The target is a DUF952 domain-containing protein from Lysobacter, or possibly one domain of it.

Target sequence: MDNLFRVISAAELALATASGLVPRCPSDERSNCVHLNHRIDVETVANLYFTPDEAPVVLEIRRSDIEEGLAFAPPTEGKPFGQVTLARPNILLTSVVAVHPLDVVQFNSLPTFKFAAGA

Its site includes a stretch from T44 to E54, a loop at G78 to F81, the region from C25 to R30, and a segment from F107 to T112. A 90-residue minibinder faces it with two helices and the loop between them.

Starting binder: GDDDEERAAQLRSLIDFVRLLEFAIDDGGGPYAGPGDDPAARRRRARHRRFLKTKLRTALAALRPMRAFATDPAERAEVRRLLRLAPYLD

Every structure and binding outcome here comes from computation, and none from measurement. Swaps always name binder residues, and each candidate is built on and compared with the best design so far.

## Candidate 1

D27->S/F51->L is predicted to weaken binding. The binder's F51 rests against target T51 and P52, while its D27 only grazes target Y49. The variant cannot be placed reliably, so lost aromatic surface is only a possible cause.

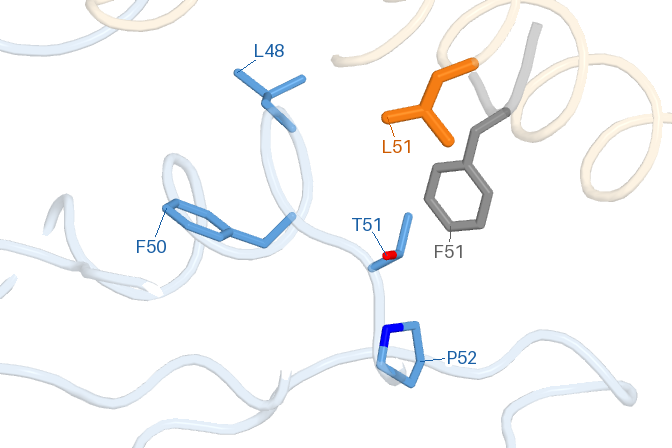
F51->L beside target T51 and P52, with the old side chain gray, the new one orange and target residues blue. Each close-up shows one of several predicted models, with close polar atoms joined by dashes; some don't hold up in repeat predictions, and the text doesn't count them.

## Candidate 2

With F23->K/G30->F, predicted binding weakens sharply. The binder's F23 lies across target L48, G78, K79 and P80. No dependable complex emerges, but lysine would bring like charge near target K79, and phenylalanine may crowd the loop.

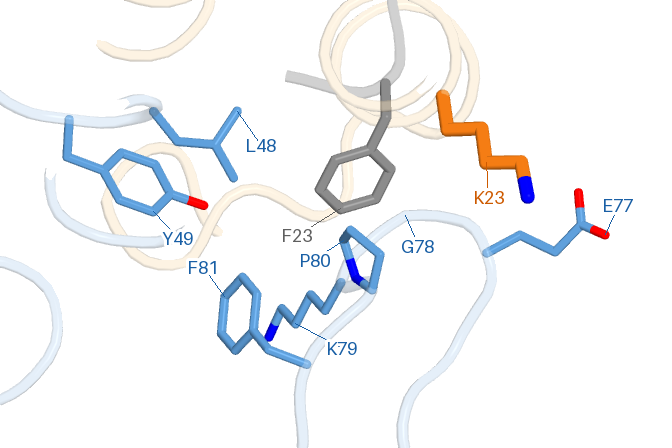
F23->K near target L48, K79 and P80.

## Candidate 3

F23->N/L52->F leaves predicted binding about the same. Binder N23 keeps only target P80, while F52 reaches target N47, L48 and Y49, where leucine hardly made contact. One ring may compensate for the other. The starting design stays.

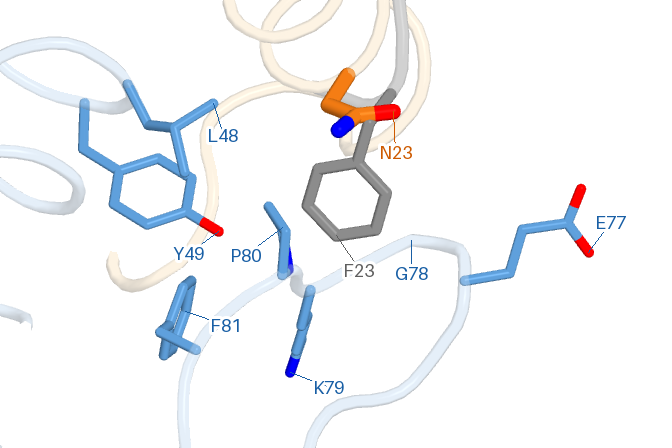
F23->N near target L48 and P80.

## Candidate 4

L20->T/G29->F/G34->Q is predicted to weaken binding greatly. The binder's L20 covers target T44, L48 and P80, and threonine is shorter and more polar. Replacing two glycines could also strain the loop. With the pose uncertain, these causes cannot be separated.

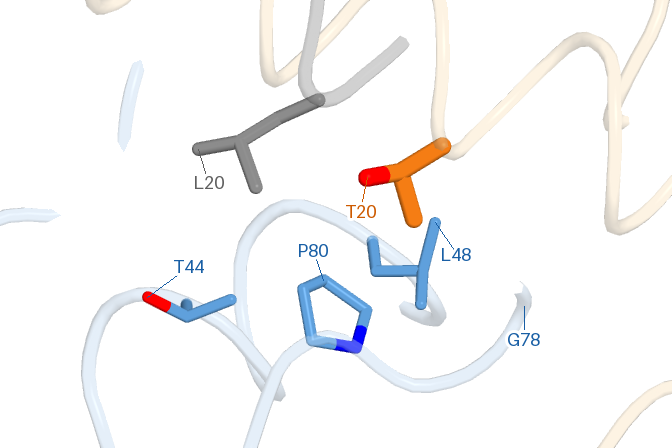
L20->T near target T44, L48 and P80.

## Candidate 5

Weaker binding is predicted for L14->H/A33->Q. Before the swaps, binder L14 touches target F107, and the backbone of binder A33 hydrogen-bonds to target R30. Histidine may be a poorer hydrophobic partner, but there is no trustworthy pose to check.

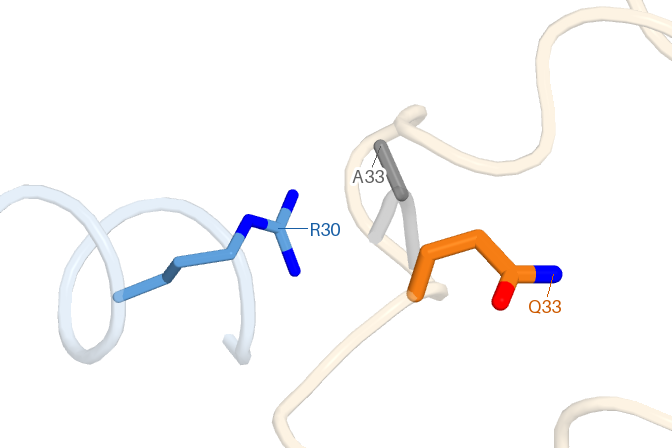
A33->Q beside target R30.

## Candidate 6

F17->M/F23->L/T58->S is predicted to strengthen binding greatly. Binder M17 retains target F107 and L110, S58 retains target L110, and L23 keeps only target P80. Binder S13 now meets target F107, and binder K55 shifts its hydrogen bond from the backbone of target N47 to that of P111. Smaller side chains may let the helices settle differently, though no single swap can be credited. This becomes the best design so far.

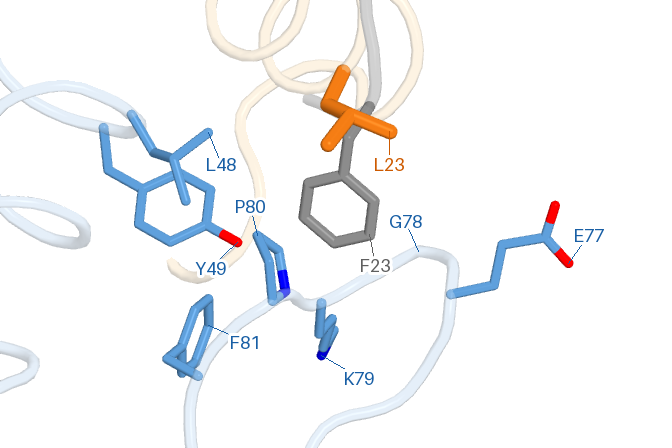
F23->L near target L48 and P80.

## Candidate 7

L14->M/M17->F brings a large predicted weakening of binding. Both positions lie by target F107, and the variant has no reliable placement. Since the starting design accommodates F17, the trouble may lie with M14 or the combination.

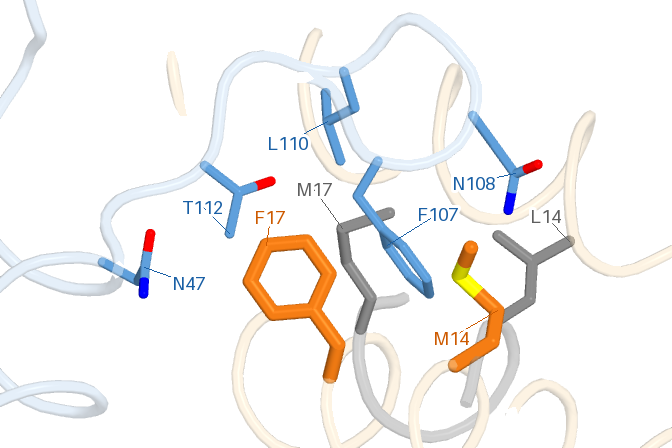
M17->F and L14->M near target F107, N108 and L110.

## Candidate 8

M17->R/A24->G is predicted to weaken binding. Binder R17 keeps target F107 and hydrogen-bonds to target T112, but leaves L110. Binder G24 loses most of alanine's contact with target L48. The new bond probably cannot repay the lost hydrophobic contact, and glycine may also loosen the helix.

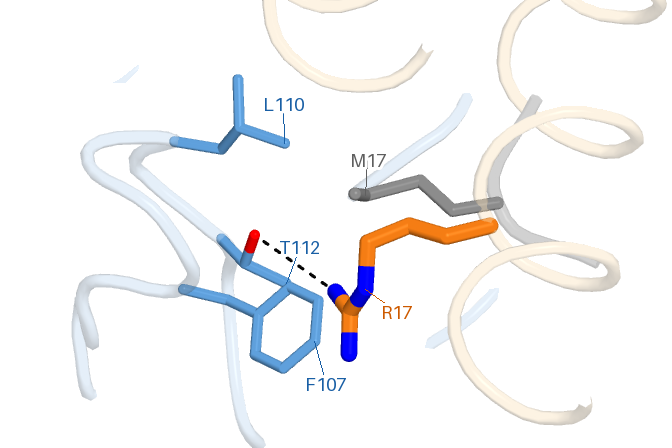
M17->R among target F107, L110 and T112.

## Candidate 9

For S13->P/M17->Y/T54->D, the prediction is much weaker binding. Binder Y17 leaves target F107 and hydrogen-bonds to the backbone of target N47. Binder P13 still touches F107, but proline tends to disrupt helices, and D54 makes no lasting contact. The binder's loop also loses hydrogen bonds to target E12 and R30, suggesting a wider shift.

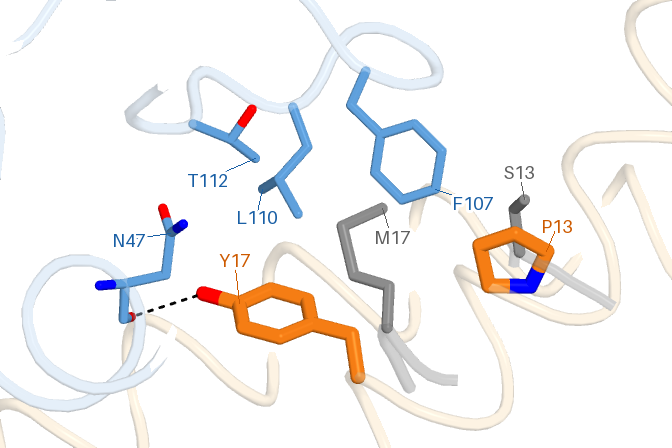
M17->Y and S13->P near target N47, F107 and L110.

## Candidate 10

D27->W/G30->Y is predicted to weaken binding severely. Both original residues only skim target Y49. The model cannot settle on a complex, perhaps because light contact does not mean there is room for two large rings.

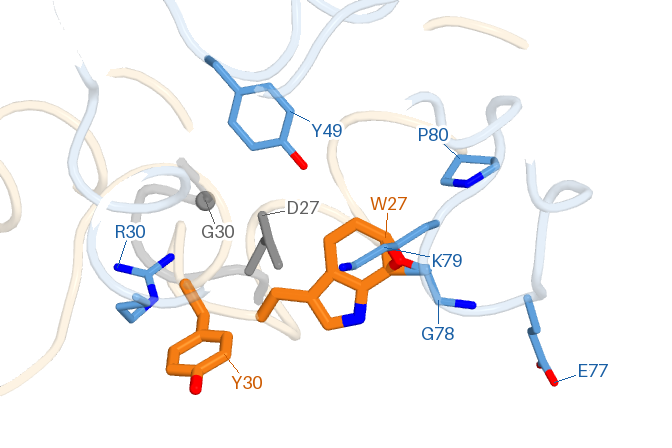
D27->W and G30->Y near target R30, Y49 and K79.

## Candidate 11

Stronger binding is predicted for M17->F/K55->A. Binder F17 reaches target T112 as well as F107 and L110, and binder D27 gains a salt bridge to target K79. Binder A55 gives up the hydrogen bond to target P111 and most contact with L110. The broader ring may outweigh that loss, or removing lysine may itself help. Both swaps are carried forward.

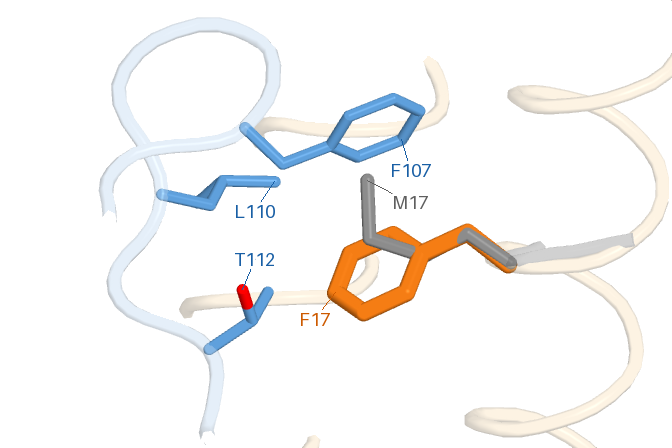
M17->F among target F107, L110 and T112.

## Candidate 12

A24->S/P31->K weakens predicted binding by a wide margin. Binder S24 adds a hydrogen bond to the backbone of target L48. Binder K31 keeps proline's contacts with target C25, S27 and Y49 and bonds to the backbone of V7, but sits near the positive target R6. Repulsion, a more flexible loop and the loss of binder D27's salt bridge could all contribute.

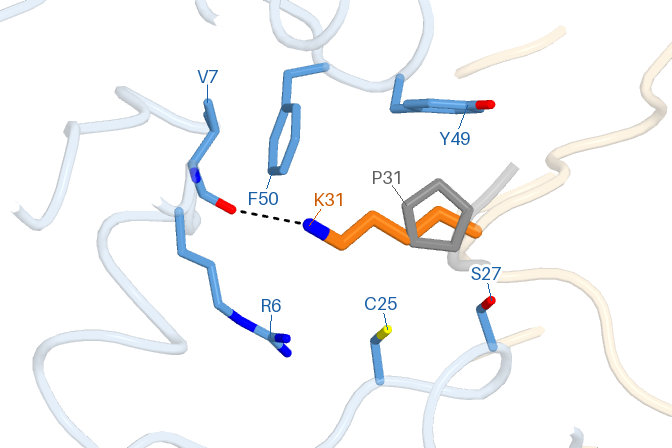
P31->K near target R6, V7, C25 and Y49.

## Candidate 13

L14->F/P31->E is predicted to make binding far weaker. Binder F14 gains contact with target F107 and N108. Binder E31 pairs with target K79, which binder D27 lets go, and loses target C25 and the backbone bond to S27. A salt bridge seems a poor substitute for proline's fit, though F14 may share the blame.

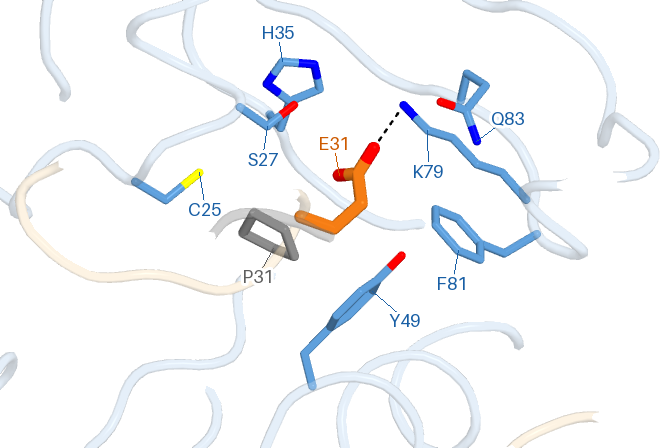
P31->E near target C25, S27, Y49 and K79.

## Candidate 14

L23->F/A55->Q is predicted to strengthen binding. Binder F23 spans target L48, G78, K79 and P80, where leucine reached only P80. Binder Q55 lies along target L110 and P111 and restores the hydrogen bond to the P111 backbone, without lysine's charge. Either gain could offset the salt bridge that binder D27 loses. This is now the best design so far.

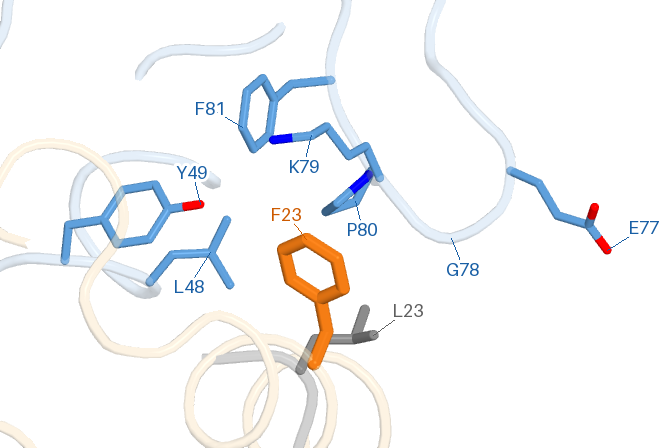
L23->F beside target L48, G78, K79 and P80.

## Candidate 15

Predicted binding weakens with P31->R/H48->Q. Binder R31 preserves proline's contacts and hydrogen-bonds to target N37, but brings positive charge near target R6. Binder Q48 keeps histidine's bond to the backbone of target L48 while losing contact with Y49. Either change could be costly.

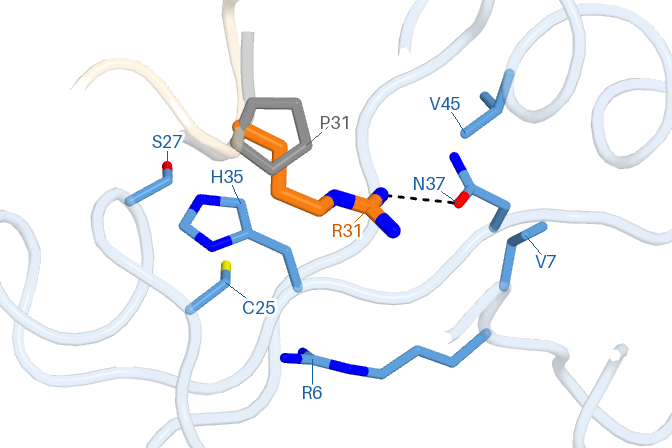
P31->R near target R6, C25, S27 and N37.

## Candidate 16

L14->T/F17->V/Q55->I is predicted to weaken binding drastically, and yields no credible pose. The original residues together cover target F107, L110, P111 and T112. Threonine and valine have less reach and suit helices less well, and isoleucine cannot make glutamine's hydrogen bond.

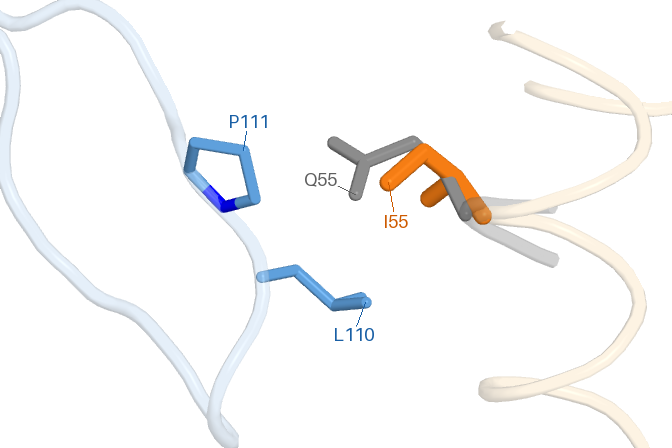
Q55->I beside target L110 and P111.

## Candidate 17

Q10->E/H48->Q gives weaker predicted binding. Binder position 10 has no persistent target contact in either form, while Q48 again keeps its hydrogen bond but loses target Y49. This points to the histidine ring, although an effect of the added charge is not excluded.

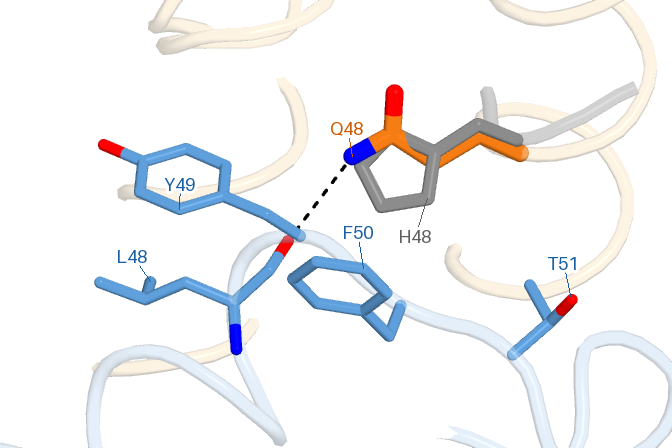
H48->Q beside target L48 and Y49.

## What the predictions favor

Candidate 14 is the best design overall, with a confidently modelled interface and much stronger predicted binding than the start. Positions 17 and 23 have returned to phenylalanine, so the net change is just K55->Q/T58->S.

Final binder: GDDDEERAAQLRSLIDFVRLLEFAIDDGGGPYAGPGDDPAARRRRARHRRFLKTQLRSALAALRPMRAFATDPAERAEVRRLLRLAPYLD

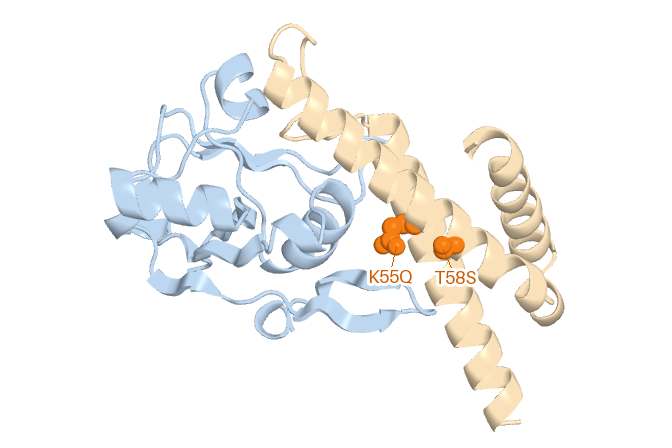
The final complex, with the target pale blue, the binder pale orange and side chains that differ from the start as orange spheres.

The predictions favor hydrophobic side chains along the binder's first helix: L14 and F17 at target F107, and L20, F23 and A24 around target L48 and P80. Methionine at 17 and leucine at 23 also appear in an improved design. In the second helix they favor binder H48 against target Y49, F51 over target T51 and P52, and R44 paired with target E54. Near target L110 and P111, they favor a neutral hydrogen-bond donor at binder position 55 together with a small serine at 58.

The binder's loop fares best with its glycines intact, P31 against target C25 and Y49, and the hydrogen bonds of Y32 and A33 to target E12 and R30. The predictions discourage charge at position 31, bulky rings at 27, 29 and 30, proline in the first helix, and trading hydrophobic contact for an extra hydrogen bond. Because every candidate combines swaps, each single-position preference remains an inference.